# Substitutions in a minibinder against a DUF1971 protein

The target is a DUF1971 domain-containing protein from unclassified Myxococcales; the sequence may cover just one domain.

Target: MASPPESPIVSFRQDEAGDWIAELACGHSQHVRHRPPMEVREWVVTEEGRRGRIGARLPCRFCRMPRVPAAATEYKRTLIFDASTTPSGLRKRHTTKEGVWGEIVVLEGRVLYVIEDEEDASFILRPGVPGSIAPEAPHHVEPYEDARFFVRFLR

Starting binder, 66 residues: QRNFKGGWSKRDLRAIRKVLQKMAGLEDGDFGKEGAYPEAEMVESLNNMSEEEYEQFKELMPEELQ

Backbone model:
């Protein structure tokens, strides 16, 4: 699996729960948590530690996600699929038609979304974390057992 | 109850597949030769869909195919 592009940290902010979020130069963000023993990042809990990490590069999983043009508007949606109702064609390499953008919207659970290229890029989609499909871009999905999702089409 | 077995002609297979993909909202995807549904899934879908869905399927089928 190809490593995501890296982007430097430019600032930090806290979410409503008080967890720290690193803001990256690419415009994306990601949580940076200290939750031993699985996630040990002692530096994030102090202002001095966070200041020392400004400019440090983090991999950004969303930099390989295409961006739907702001002018594109939704014109169609699929049915809501779950793991048992997802058509087999979506689990195999396929595309959207020329000029057609897609967005995978997860209502429950998780969906693995793979953009197929010389080196695949994969994303775990979930409620509030959709996947964008560029026109004619080869891809496939693998819904988890608990998934419920649909695809909307834009042009 | 419906009891489809498959074995459709290539023409009928393409027509049925096109309708099933439209009903699922997948008509603007490109899934290659077998479309979004292999024949076995088409058979299962037609046999297991609700009566309301089956009426919709029949309405969308070309008239010449009944």
């Amino acid at each position: 699996m190809a490593s995501p592009p890296e982007s430097p940290i430019v600032s930090f902010r806290q979410d409503e729960a008080g967890d720290w979020i690193a803001e990256l130069a690419c415009g994306h963000s990601q949580h940076v948590r200290h939750r031993p023993p699985m996630e040990v990042r002692e530096w994030v809990v102090t202002e001095e530690g966070r200041r020392g990490r400004i400019g440090a590069r983090l991999p950004c999983r969303f930099c390989r996600m295409p961006r739907v043009p702001a002018a594109a508007t939704e014109y169609k949606r699929t049915l809501i699929f779950d793991a048992s109702t997802t058509p087999s064609g979506l689990r195999k390499r396929h595309t959207t038609k020329e000029g057609v953008w897609g967005e995978i919207v997860v209502l429950e659970g998780r969906v693995l979304y793979v953009i197929e290229d010389e080196e695949d890029a994969s994303f775990i989609l979930r409620p509030g974390v959709p996947g964008s499909i560029a026109p004619e871009a080869p891809h496939h999905v693998e819904p988890y057992e608990d998934a419920r999702f649909f695809v909307r089409f834009l042009r | 109850q419906r009891n489809f077995k498959g074995g459709w002609s290539k023409r009928d297979l393409r027509a049925i597949r096109k309708v099933l993909q439209k009903m699922a909202g997948l008509e603007d995807g490109d899934f290659g030769k077998e479309g979004a549904y292999p024949e076995a899934e088409m058979v299962e879908s037609l046999n297991n869909m609700s009566e309301e869905e089956y009426e919709q399927f029949k309405e969308l089928m070309p008239e010449e195919l009944q």

The target's site comprises a strand (Y75 to L79), a loop leading into a short helix (S88 to L90), the following loop through K97, and neighboring strand residues such as F153. The binder meets it mainly with the loop between its first two helices.

All structures and outcomes here are computed, and none is measured in an assay. Each variant is built on and compared with the reference, the best design so far.

## 1. E41K

With E41K, the binder is predicted to be far looser than the reference. In helix 2, E41 hydrogen-bonds to target S88 through both its side chain and its backbone. Lysine reverses the charge and cannot accept such bonds, which may explain why no reliable pose emerges.

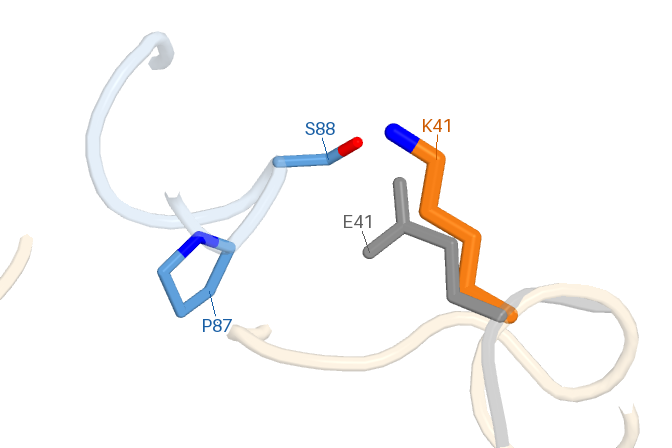
E41K overlaid on the earlier pose near target P87 and S88, with the old side chain gray, the new one orange and target residues blue. Here and below, any dashes link polar atoms that lie close in one sampled model; the description keeps to bonds found in a majority of the models.

## 2. M23L

Predicted affinity with M23L is greatly diminished. M23, in helix 1, only grazes target L79, yet leucine leaves the binder without a dependable placement. The contacts do not explain this.

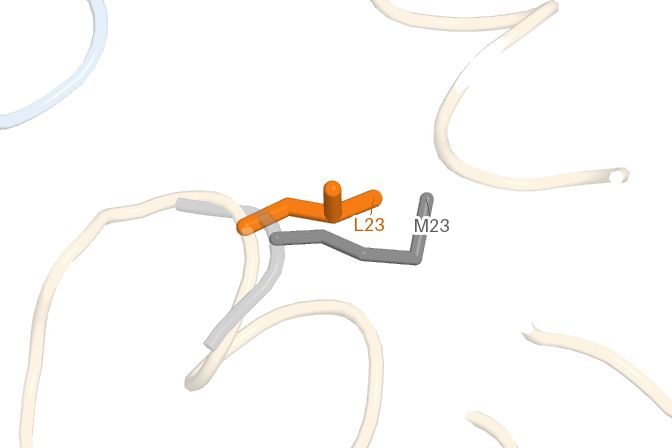
M23L, with no target residue near enough to draw.

## 3. L26R, A36K

With L26R and A36K, modelled binding goes down sharply. In the reference loop, L26 rests against target T78, F81, P87 and L90, and A36 bonds backbone to backbone with G89. The variant's pose is uncertain. Arginine plausibly suits that largely nonpolar patch poorly, but either substitution could be responsible.

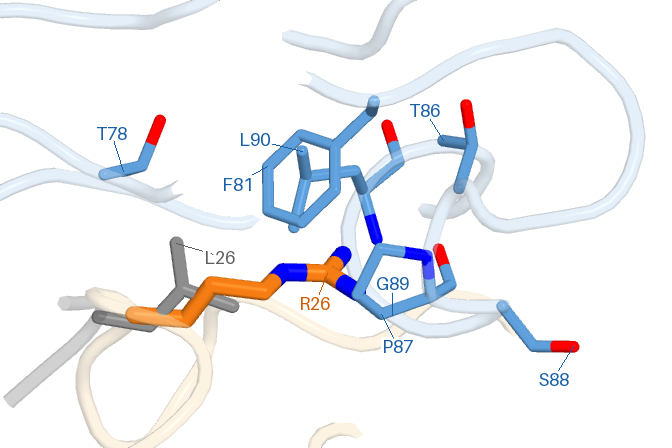
L26R overlaid on the earlier pose, near target T78, F81, P87 and L90.

## 4. P38T, E44K, E59A

Here P38T, E44K and E59A raise predicted binding. Loop residue T38 touches target S88 less than proline did, K44 in helix 2 gains contact with target S84, and position 59 in helix 3 still has no lasting contact. The pose shifts, and binder M23 replaces A24 as the backbone partner of target L79. No single substitution can be credited; all three carry forward.

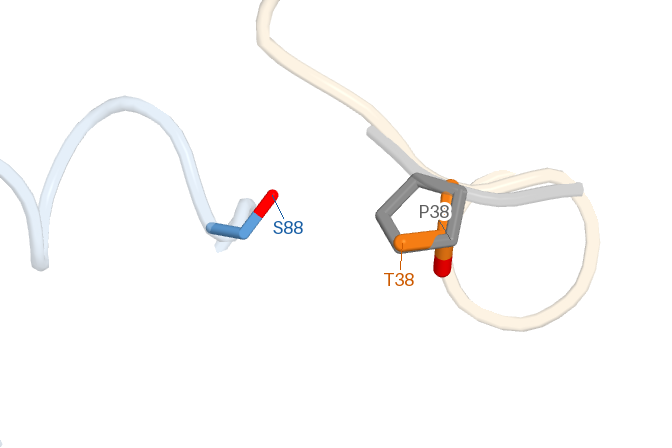
P38T beside target S88, with the old binder overlaid on the new pose.

## 5. E41A

The takeaway for E41A is that predicted binding deteriorates greatly. Alanine removes the carboxylate that bonds to target S88, along with most of the side chain lying against P87, and no convincing pose remains. Since alanine adds no charge, losing glutamate itself appears costly.

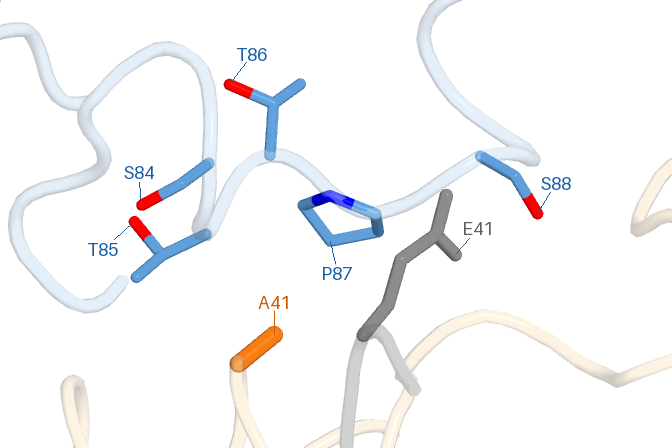
E41A near the target stretch from S84 to S88.

## 6. Y37W

With Y37W, the binder is expected to be on par with the reference. Both loop side chains lie against target P87, consistent with proline's affinity for aromatic faces. The pose shifts, returning the backbone bond with target L79 to binder A24. The reference keeps Y37.

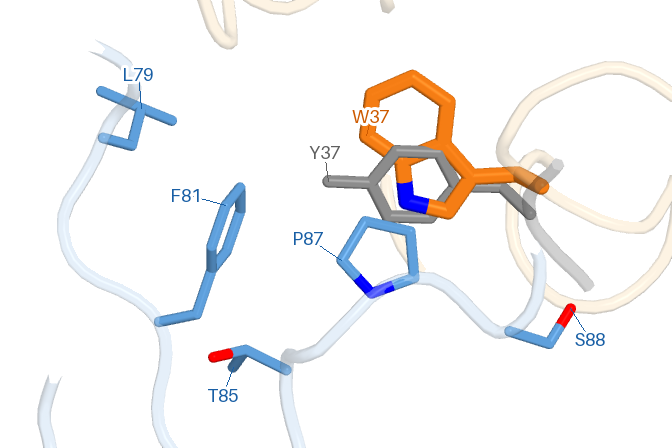
Y37W near target F81, P87 and S88.

## 7. W8F, A24I, D28E

Computed affinity with W8F, A24I and D28E is much diminished. Position 8 still makes no persistent contact. I24, in helix 1, keeps alanine's contact with target F81 and takes over M23's packing and backbone bond with L79, while E28 preserves a salt bridge to K97. In the shifted pose, binder L26 leaves target P87 and E27 reaches Y75 and F153. These mixed changes identify no clear cause.

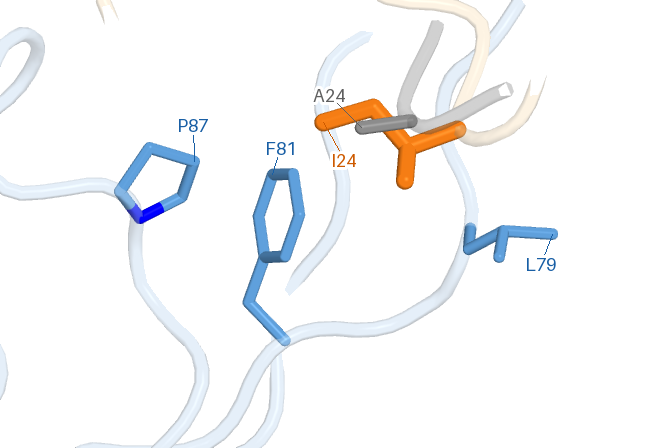
A24I near target L79, F81 and P87, with the old binder overlaid on the new pose.

## 8. E53Y

Modelled binding with E53Y goes up. In helix 3, E53 lies against target L79 and bonds to the backbone of I80, whereas tyrosine only brushes L79. The pose shifts: binder A24 takes over from M23 at L79, and L26 gains target T78. Removing a charge beside leucine may help, but the contacts leave the reason open. This variant becomes the reference.

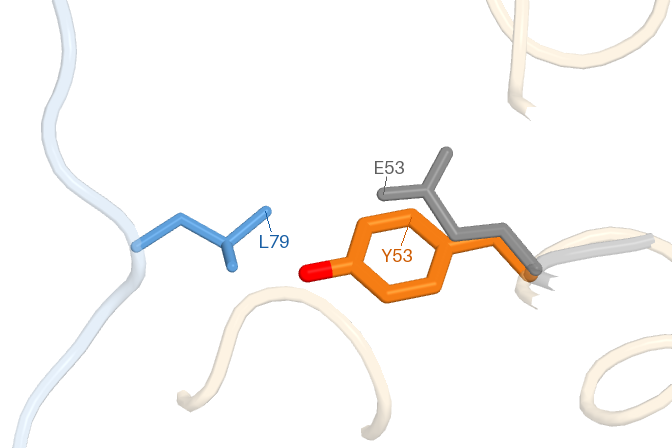
E53Y beside target L79, with the old binder overlaid on the new pose.

## 9. A36P

Here A36P keeps predicted binding steady. Backbone bonds from this loop position to target S88 and G89 survive, presumably because they use the carbonyl, which proline retains. Binder A24's packing against target L79 and E34's salt bridge to K92 disappear without evident cost. A36 stays.

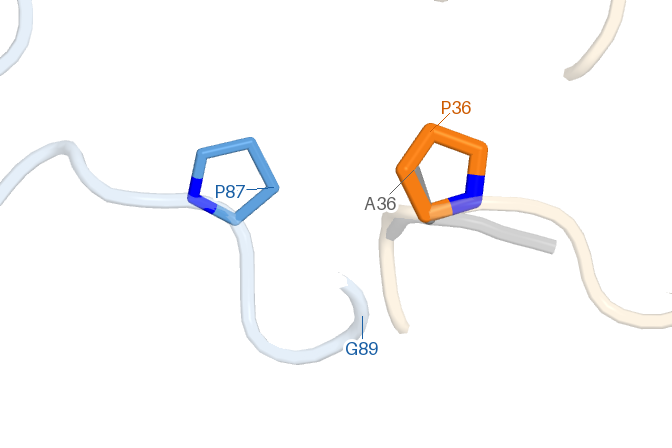
A36P near target P87 and G89.

## 10. Y37D

For Y37D, computed binding deteriorates severely. A short, charged side chain replaces the ring covering target P87, and the binder cannot be placed reliably. Alongside the tolerated tryptophan, this suggests that P87 needs a broad, nonpolar partner.

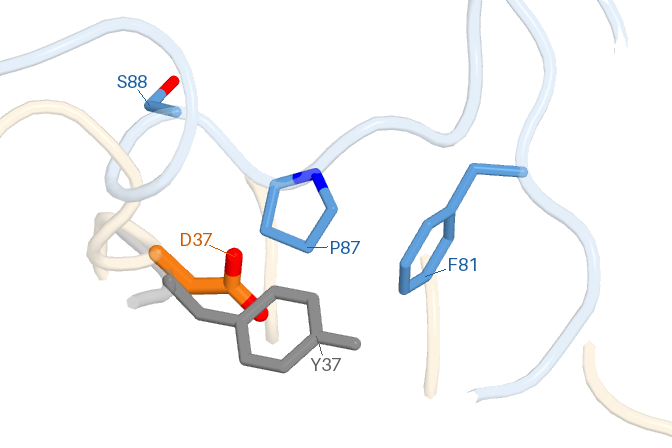
Y37D overlaid on the earlier pose, near target F81, P87 and S88.

## 11. T38S, E41R

With T38S and E41R, the binder is predicted to be much looser. T38 has only marginal contact with target S88, while E41 hydrogen-bonds to it. The variant has no trustworthy pose. Given the single substitutions at 41, arginine is the likelier cause, although serine is not tested alone.

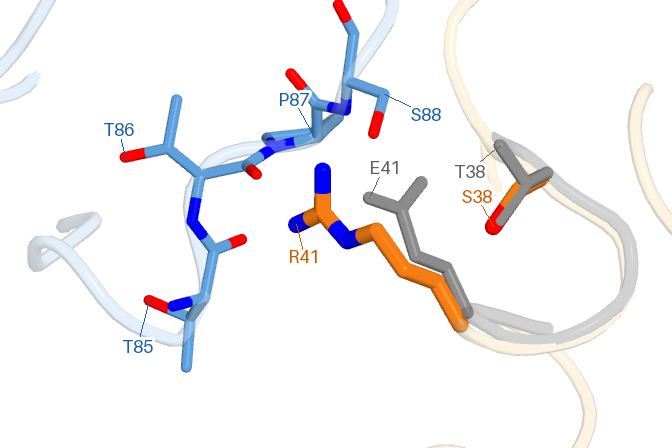
E41R and T38S overlaid on the earlier pose, near target T85 to S88.

## 12. M23Y

Predicted affinity with M23Y is strongly diminished. Tyrosine packs against target L79 more fully than methionine, but binder E34 loses its salt bridge to K92 and A36 its backbone bond to S88. Since leucine also fares badly, flexible, unbranched methionine may help support the binder's own shape.

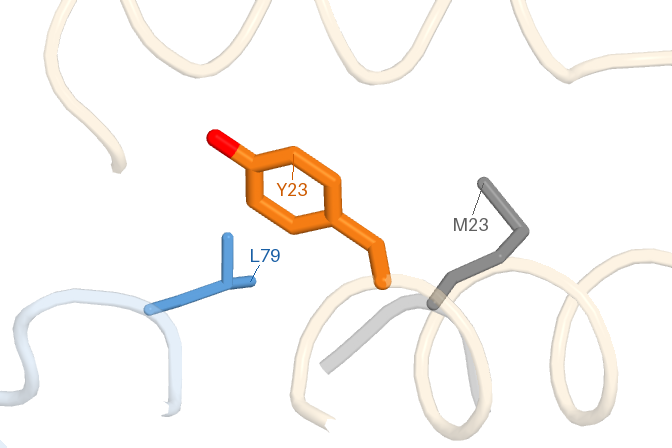
M23Y beside target L79.

## 13. G29F, P62K

With G29F and P62K, expected binding goes up. Loop residue G29 only skims the target, whereas phenylalanine settles among L90, H94, T96, H139, V151 and F153. Binder L26 loses target T78, and position 62 in helix 3 has no stable contact before or after. Filling this partly hydrophobic pocket is the likely benefit, though a contribution from K62 cannot be excluded. Both carry forward.

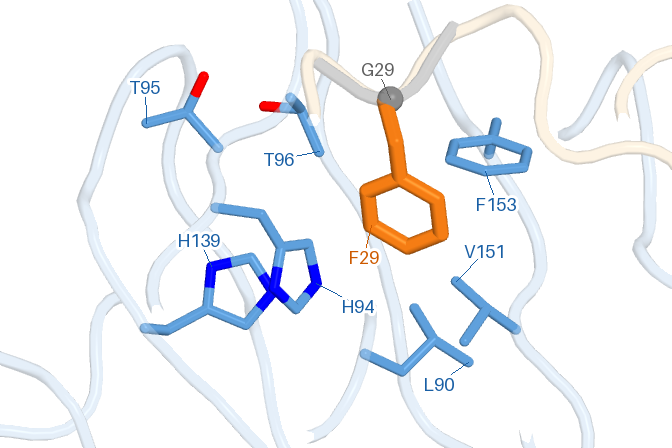
G29F among target L90, H94, T96, H139, V151 and F153.

## 14. E27Q

Here E27Q leaves modelled binding steady. The neutral amide gives up this loop position's salt bridge to target K76 but keeps its backbone bond to K97. The charge seems dispensable, perhaps because binder D28 also pairs with K76. The reference retains E27.

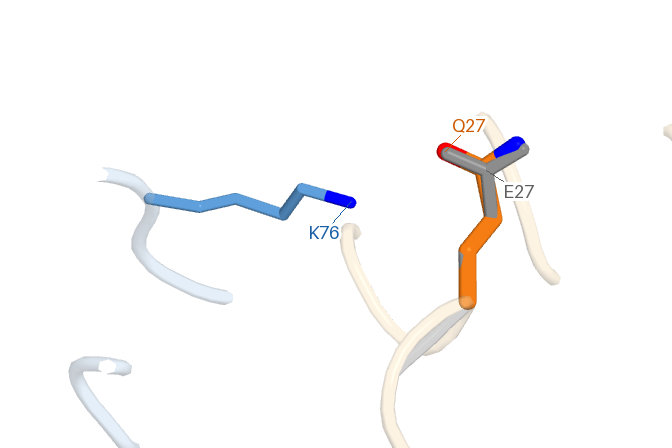
E27Q beside target K76.

## 15. F31H, A36V, E41K

The takeaway for F31H, A36V and E41K is a large deterioration in predicted binding. Loop residue F31 covers target G89, L90 and H94, while the more polar histidine merely grazes H94. V36 keeps its backbone bonds and adds contact with P87. K41 abandons S88 for the backbone of S84 and T86, and binder F29 loses target H139. E41K is already harmful alone, so the cost of the others is unknown.

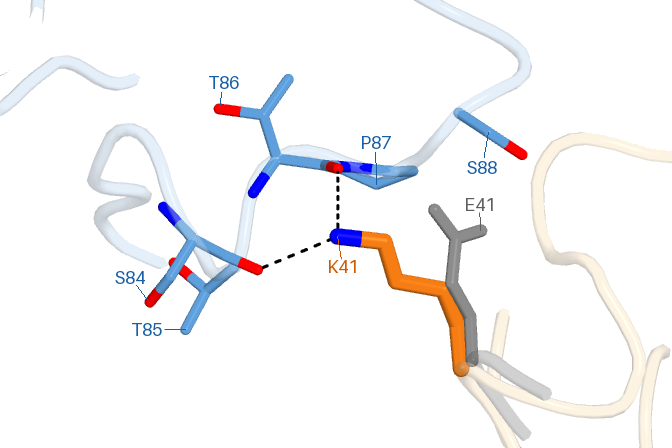
E41K near target S84, T86 and S88.

## 16. D28T, F29Y

With D28T and F29Y, the binder is expected to be looser. T28 still lies against target Y75 and F153 and keeps the backbone bond to K97, but loses aspartate's hydrogen bond to Y75 and salt bridge to K76. Y29 gains target T95 while losing H139 and V151, so its hydroxyl may fit the pocket poorly. Either substitution could account for the decline.

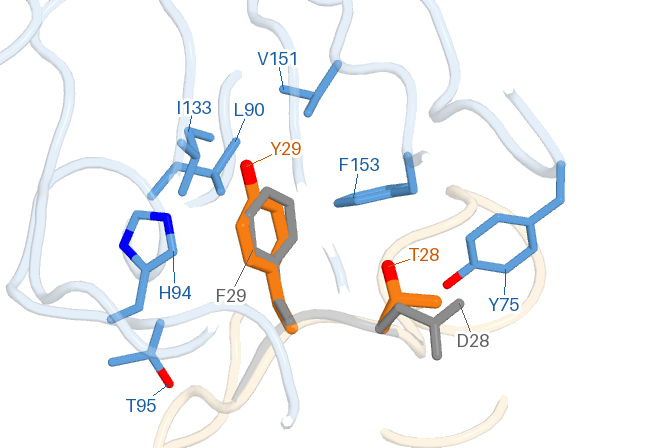
F29Y and D28T near target Y75, L90, H94, V151 and F153.

## 17. F29L, E41I

Computed affinity with F29L and E41I is heavily diminished. The smaller L29 keeps target H94, T96 and F153 but no longer reaches L90, H139 or V151. I41 has no side-chain acceptor and scarcely meets S88. Binder L26 gains contact with P87 and A36 a bond to S88, yet underfilling the pocket and losing glutamate may outweigh these gains.

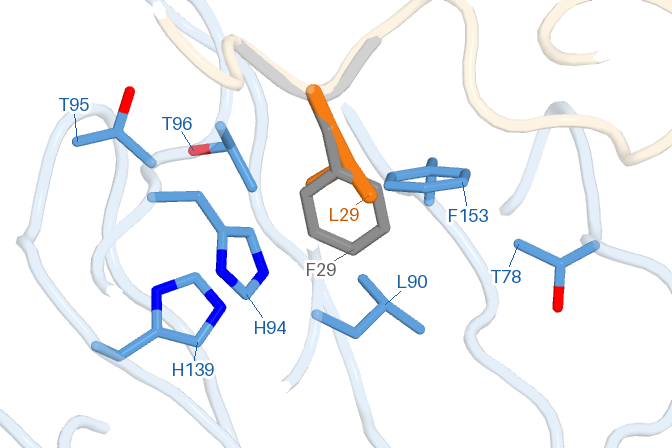
F29L near target L90, H94, T96, H139 and F153.

## 18. D28Q

Predicted binding with D28Q stays put. Glutamine loses the salt bridge to target K76 but preserves the hydrogen bond to Y75, packing against Y75 and F153, and the backbone bond to K97. These apparently suffice without the charge. D28 stays.

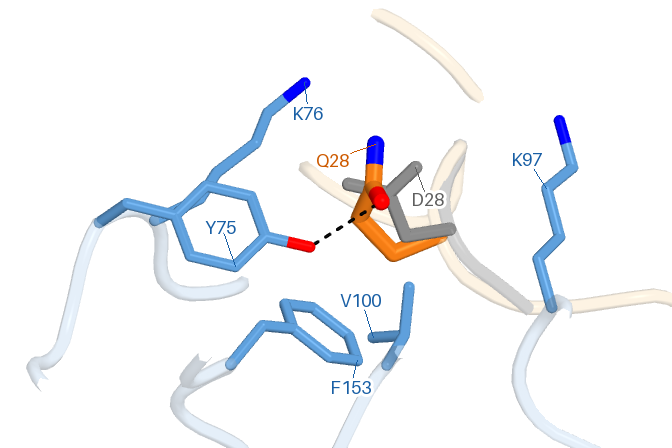
D28Q near target Y75, K76, K97 and F153.

## The resulting design

The best design is variant 13, carrying G29F, P38T, E44K, E53Y, E59A and P62K. It is predicted to bind far better than the starting design, with a confidently modelled interface.

Final binder: QRNFKGGWSKRDLRAIRKVLQKMAGLEDFDFGKEGAYTEAEMVKSLNNMSEEYYEQFKALMKEELQ

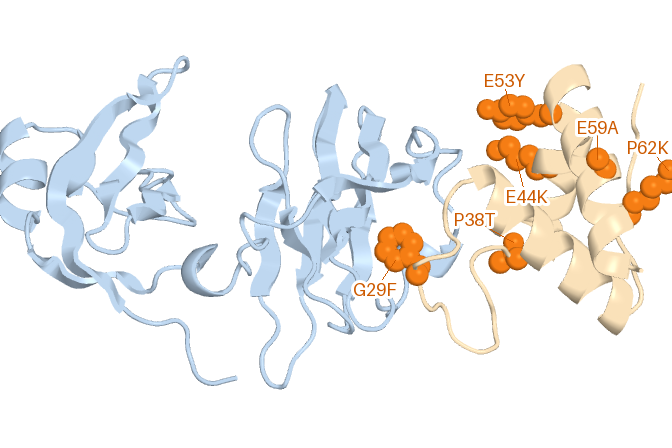
The final complex, with the target pale blue, the binder pale orange and side chains that differ from the start as orange spheres.

## What this target wants

The predictions favor glutamate at binder position 41, hydrogen-bonding to target S88, and an aromatic ring at 37, tyrosine or tryptophan, over P87. At 29 they favor phenylalanine, which fills the pocket out to target H139 and V151, though that evidence comes from paired substitutions. Binder L26 and F31 supply further nonpolar contact, but neither is tested alone.

Backbone bonds hold the loop and its approach in place, joining binder A24 to target L79, E27 and D28 to K97, D30 to T95, and A36 to S88 and G89. Position 36 tolerates proline. Either 27 or 28 can become glutamine, so neither salt bridge to target K76 seems individually necessary.

The predictions argue against replacing binder E41, putting aspartate at 37, or exchanging M23 for leucine or tyrosine, despite its light contact. More tentatively, they disfavor leucine or tyrosine at 29 and positive charges introduced together at 26 and 36.